# Mutations in a minibinder against N-acetylmuramoyl-L-alanine amidase

The target was a bacterial N-acetylmuramoyl-L-alanine amidase, a type of enzyme that cleaves cell-wall peptidoglycan. The sequence used may represent a single domain.

Target sequence: MAAYARRHYGLTTYRLQSPQVIVEHYTVTSTARAAWNTFAPDVADPELHELPGTCAHFLIDRDGTIFSLVSLRIMCRHTVGLNYTALGIEHVGFSDAQVMSNARQLRSSLQLTNWLRCRHRISLKDVIGHNESRSSPHHHELVPSLRNQTHADMQHATMRRYRAMLTRHAGC

Starting binder, 81 residues: MKYSSKEIELKDGRKVIVKELYDNGKPTFFIIGLKEEIEDKEDLFKIDGLPFIAKAVDSEEEAKEAIEEAKEKLEELDKKK

The target site included an exposed strand running from Gly64 to Ser68, loop residues Asp63 and Arg73, and a helical face bearing Arg107, Ser108, Gln111, Trp115 and Arg119. The binder's fourth strand paired with the target strand, with its loops and helix alongside.

All structures were computed, and the binding effects drawn from them are estimates that no experiment has checked. Each mutant was compared with the parent sequence, meaning the best design up to that point. Mutations always refer to the binder.

## E62R

Glu62, in the binder's helix, formed a salt bridge with target Arg107. Arginine here sharply reduced predicted binding. No reliable complex emerged, probably because the reversal replaced attraction with repulsion.

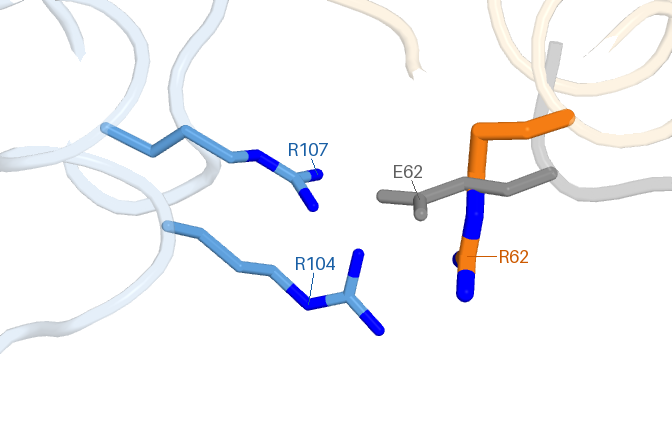
E62R is shown near target Arg104 and Arg107, with the old side chain gray, the new one orange and target residues blue. Here and below, any dashes link polar atoms that lie close in one sampled model; the text goes by what most predictions agree on, which may be fewer bonds.

## K55Y

Lys55, on the binder's pairing strand, hydrogen-bonded to the backbone of target Asp63 and lay against Gly64 and Thr65. Predicted binding was greatly reduced with tyrosine. The binder could not be placed with confidence, suggesting that a rigid ring could not substitute for lysine's flexible chain and terminal amine.

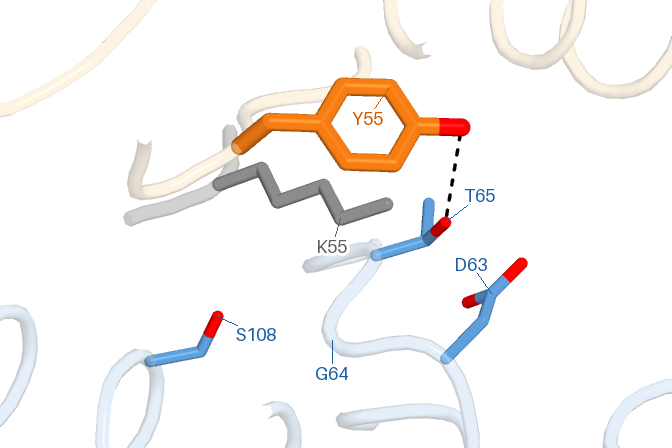
K55Y is shown with target Asp63, Gly64, Thr65 and Ser108.

## K80M

Lys80, near the end of the binder's helix, had no persistent target contact. Methionine improved predicted binding, and the mutation was kept. Met80 rested against target Trp36, where its flexible, nonpolar side chain probably suited the indole ring better than a charged one.

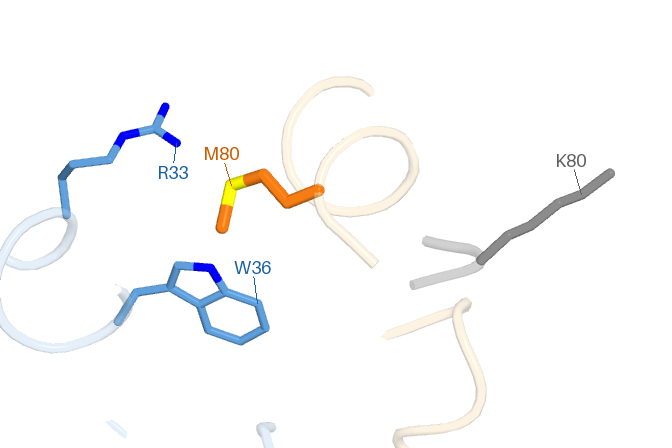
K80M is shown near target Arg33 and Trp36, with the old binder superimposed on the new pose.

## L44E

Binder loop residue Leu44 leaned against target Trp115. With glutamate, predicted binding improved, and this mutant became the parent sequence.

Glu44 itself made no lasting target contact. However, binder Glu39 gained a salt bridge to target Arg73, binder Asp48 gained one to Arg119, and the backbone of binder Phe45 hydrogen-bonded to Trp115. The benefit thus seemed indirect, perhaps from the loop settling differently.

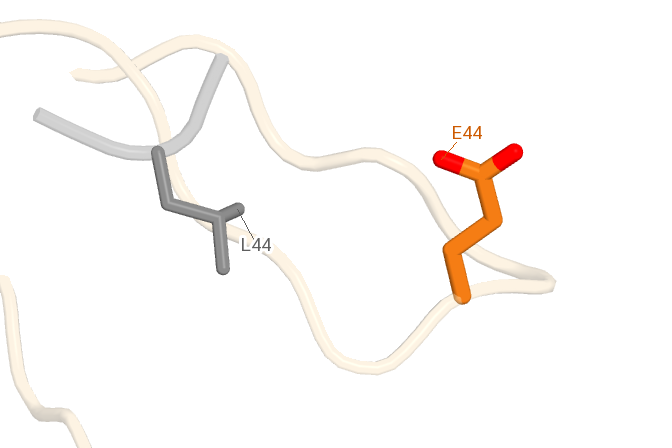
L44E is shown with the old binder overlaid on the new pose and no target residue near enough to draw.

## E39I

Glu39, in a binder loop, paired with target Arg73. Substituting isoleucine reduced predicted binding. Ile39 found no stable partner, and the binder's Phe45 hydrogen bond and Asp48 salt bridge also disappeared, suggesting that these loop contacts depended on one another.

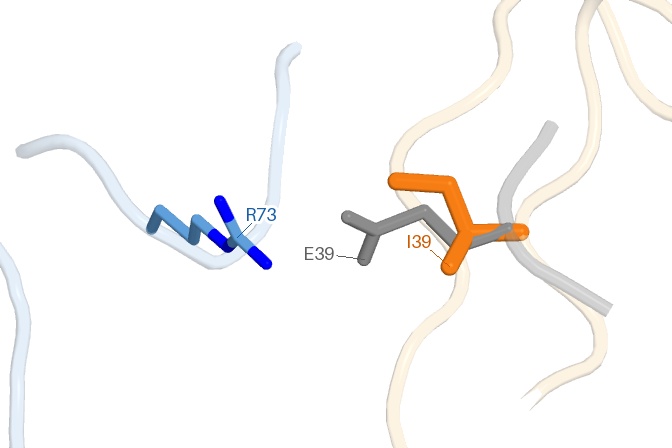
E39I is shown beside target Arg73.

## F52Y

Binder Phe52, just before the pairing strand, touched target Phe58, Ser68 and Trp115 and shared backbone hydrogen bonding with Ser68. Tyrosine left predicted binding essentially unchanged and was not adopted. The same contacts persisted, so the site apparently accommodated the hydroxyl without benefiting from it.

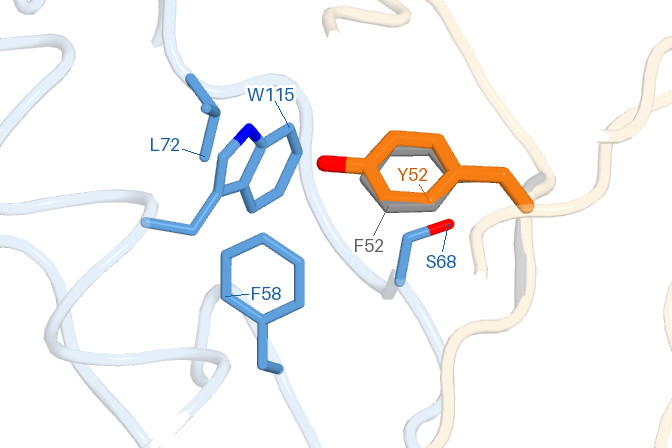
F52Y is shown among target Phe58, Ser68, Leu72 and Trp115.

## P51Q

Binder loop residue Pro51 only grazed target Ser68. Predicted binding was reduced in the glutamine mutant. Gln51 touched Ser68 just as lightly, but the binder's Glu39 and Asp48 salt bridges and Phe45 hydrogen bond were lost. Proline's constrained backbone may have held the loop in shape.

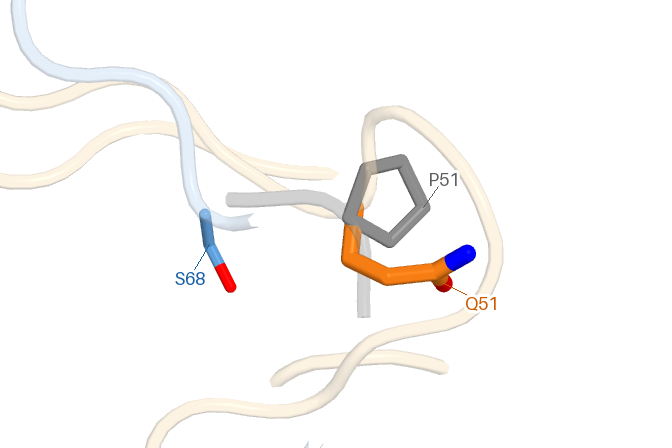
P51Q is shown next to target Ser68.

## F45I

Binder loop residue Phe45 met target Trp115 through both packing and a backbone hydrogen bond. Isoleucine reduced predicted binding. Ile45 still touched Trp115, now joined by binder Met1, but the hydrogen bond and the binder's Glu39 and Asp48 salt bridges were gone. A branched side chain may have seated the loop differently from a flat ring.

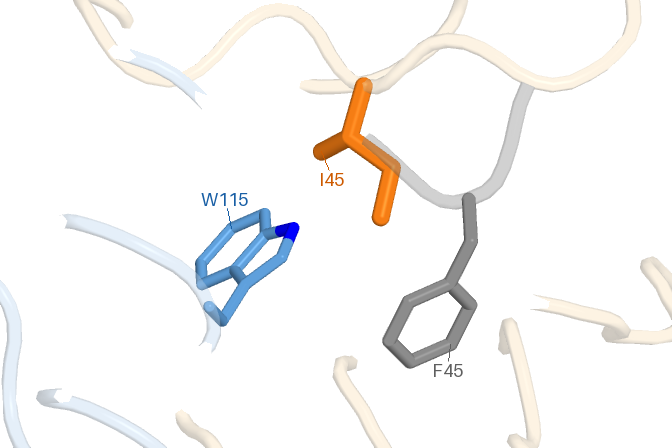
F45I is shown with target Trp115, the old binder laid over the new pose.

## E39Y

Here tyrosine replaced binder Glu39, the partner of target Arg73. The result was reduced predicted binding. Tyr39 made no consistent contact, and the binder's Phe45 hydrogen bond and Asp48 salt bridge vanished, as with isoleucine. The position probably needed the negative charge that neither replacement supplied.

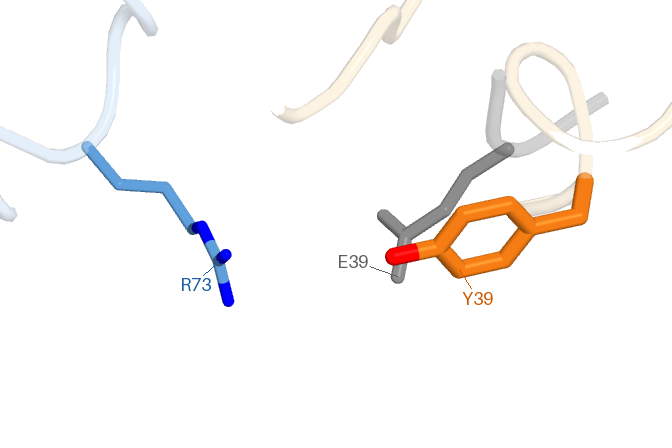
E39Y is shown near target Arg73.

## F45Y

This mutation added a hydroxyl to binder Phe45, which lay against target Trp115. Predicted binding was reduced. Tyr45 kept the packing but lost the backbone hydrogen bond, while binder Asp48 gained contact with target Arg73. An aromatic ring alone appeared insufficient, perhaps because the hydroxyl shifted its position.

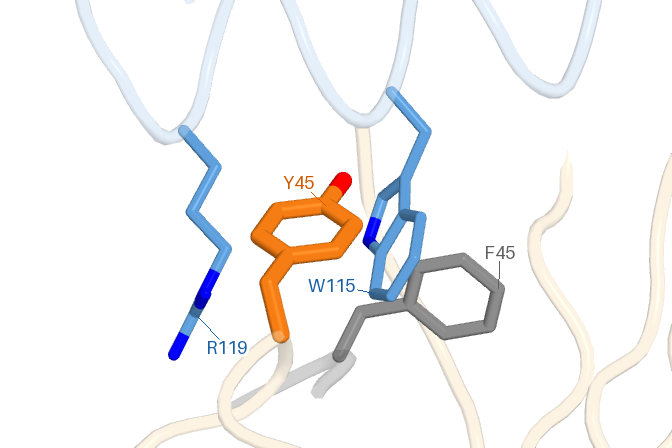
F45Y is shown with target Trp115 and Arg119.

## D58K

Asp58, in the loop after the binder's pairing strand, lay against target Arg107 and formed a salt bridge with it. Predicted binding was about the same with lysine, and the parent sequence was retained.

Lys58 still touched Arg107 despite their like charges, and binder Ala56 lost its backbone hydrogen bond to that arginine. Compared with E62R, this tolerance suggested that Glu62 was the more important acidic partner.

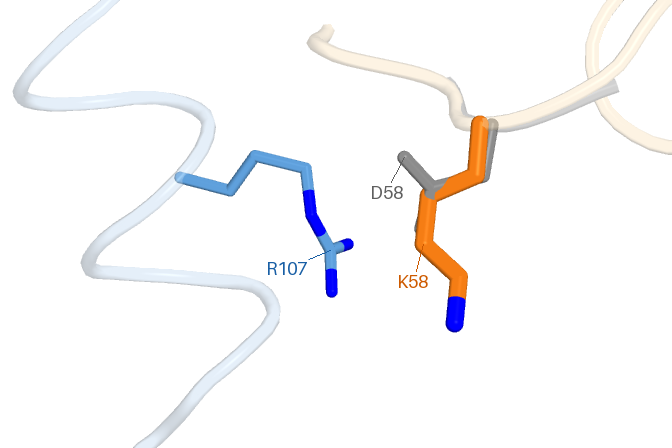
D58K is shown beside target Arg107.

## L50G

Binder loop residue Leu50 covered target Ser68, Val70 and Ser71. Replacing it with glycine improved predicted binding, and the mutation was carried forward.

Gly50 only brushed Ser68, and binder Asp58 stopped packing against target Arg107. These losses did not explain the gain. Glycine may have allowed a more relaxed turn before Pro51.

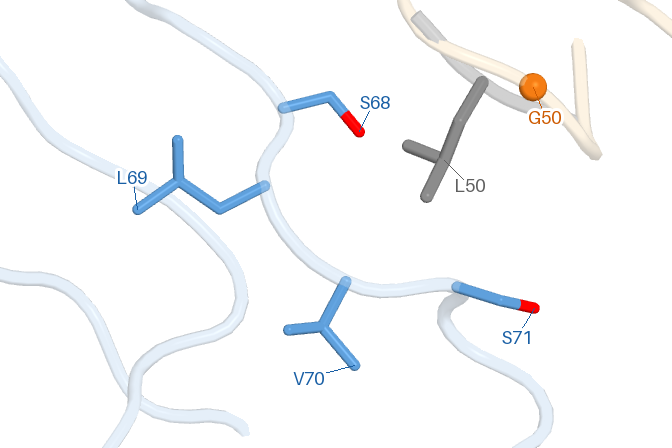
L50G is shown with target Ser68, Leu69, Val70 and Ser71.

## F45L

Leucine replaced binder Phe45, the loop's contact with target Trp115. Predicted binding was strongly reduced. Leu45 preserved the packing and backbone hydrogen bond, although binder Lys46 lost contact with target Arg119. That small change hardly explained so large an effect, but the three substitutions at position 45 together suggested a need for phenylalanine's particular shape.

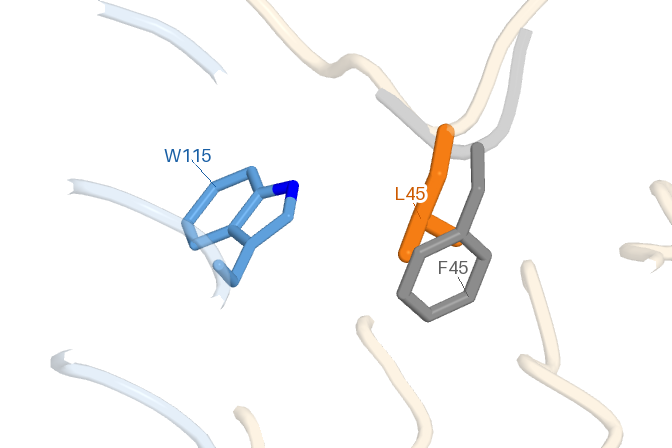
F45L is shown against target Trp115.

## A56V

Ala56, on the binder's pairing strand, nestled against target Arg107, Ser108 and Gln111, with its backbone hydrogen-bonded to Arg107 and Ser108. Valine caused a large reduction in predicted binding.

Val56 touched the same residues without the hydrogen bonds. Binder Phe29 lost target Leu112 and Trp115, and binder Phe45 no longer packed against Trp115, while binder Lys55 gained a salt bridge to Asp63. The extra bulk probably wedged the binder away from the target helix.

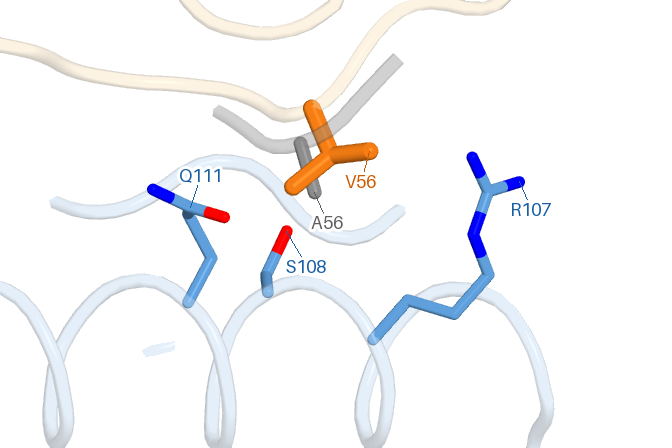
A56V is shown with target Arg107, Ser108 and Gln111.

## M80S

Met80, in the binder's helix, contacted target Trp36. Shortening it to serine reduced predicted binding. Ser80 had no sustained contact, although binder Asp58 again packed against target Arg107. Since neither lysine nor serine engaged Trp36, methionine's advantage likely came from nonpolar reach rather than simply from removing a charge.

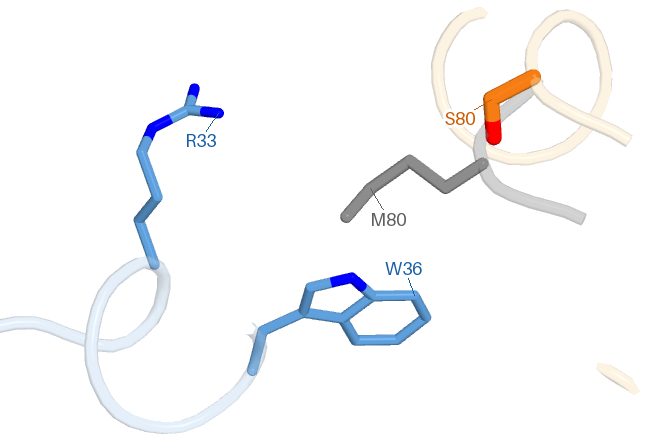
M80S is shown near target Arg33 and Trp36.

## F52N

Binder Phe52 sat among target Phe58, Ser68 and Trp115. With asparagine, predicted binding was sharply reduced. Backbone pairing with Ser68 survived, but the side-chain packing did not. Binder Phe29, Glu39 and Lys46 also lost target Leu112, Arg73 and Arg119, respectively, while binder Asp58 regained packing on Arg107. Given the tolerance for tyrosine, the loss of a large ring was the likely cause.

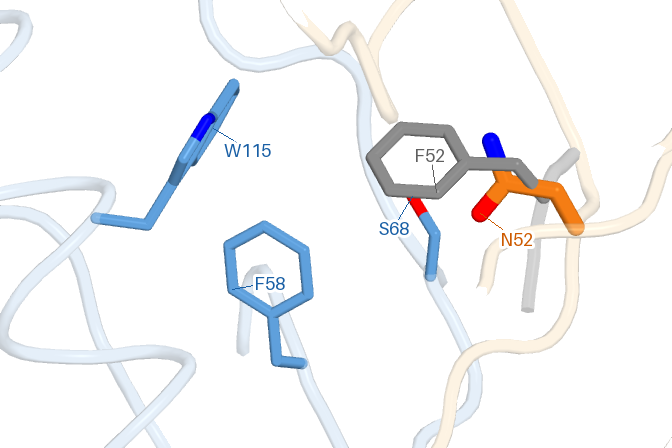
F52N is shown with target Phe58, Ser68 and Trp115.

## V57G

Val57, just after the binder's pairing strand, made only glancing contact with target Arg107. Glycine greatly reduced predicted binding, and no dependable pose was found. So light a contact could not readily account for this. Valine may instead have supported the binder's fold or steadied the backbone beside Ala56.

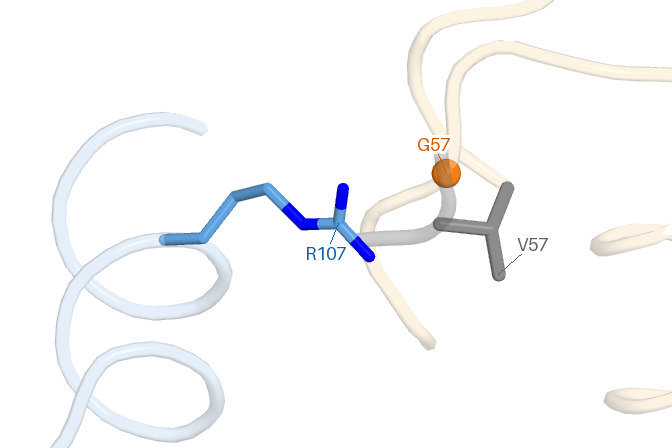
V57G is shown near target Arg107.

## The resulting design

The best design combined K80M, L44E and L50G. Its predicted binding was much improved over the start, and its interface was modeled with confidence.

Final sequence: MKYSSKEIELKDGRKVIVKELYDNGKPTFFIIGLKEEIEDKEDEFKIDGGPFIAKAVDSEEEAKEAIEEAKEKLEELDKMK

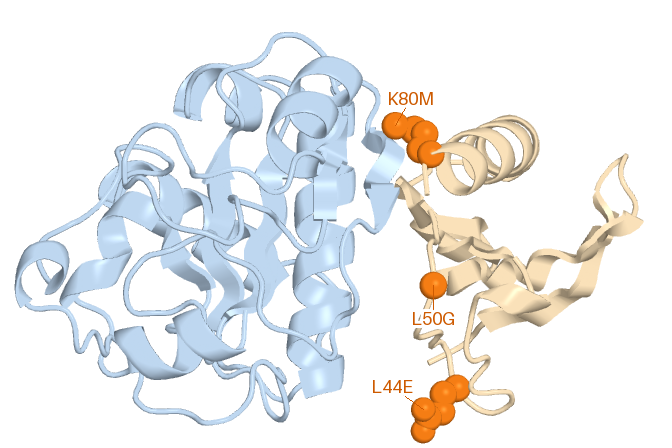
The whole final complex is shown with the target pale blue, the binder pale orange and the side chains that differ from the start as orange spheres.

## What the predictions favored

The modeled interface centered on backbone pairing of binder Phe52 and Ala54 with target Ser68 and Ile66. Around it, the predictions favored an aromatic ring at binder position 52, lysine at 55 beside target Asp63, and a small alanine at 56 against the target helix. Target Trp115 was surrounded by binder Phe29, Ile31, Phe45 and Phe52, with phenylalanine preferred over every alternative tried at 45. Methionine at binder position 80 extended the interface to target Trp36.

Acidic binder residues suited the target's arginines, especially Glu62 at Arg107 and Glu39 at Arg73. Binder Asp48 also paired with Arg119 but was not varied, while position 58 tolerated a charge reversal.

In the binder's loops, the predictions favored glutamate over leucine at 44, glycine over leucine at 50, and keeping Pro51 and Val57, although none of these preferred residues made much target contact. They disfavored a positive charge at 62, tyrosine at 55, extra bulk at 56, and small polar side chains at 52 or 80.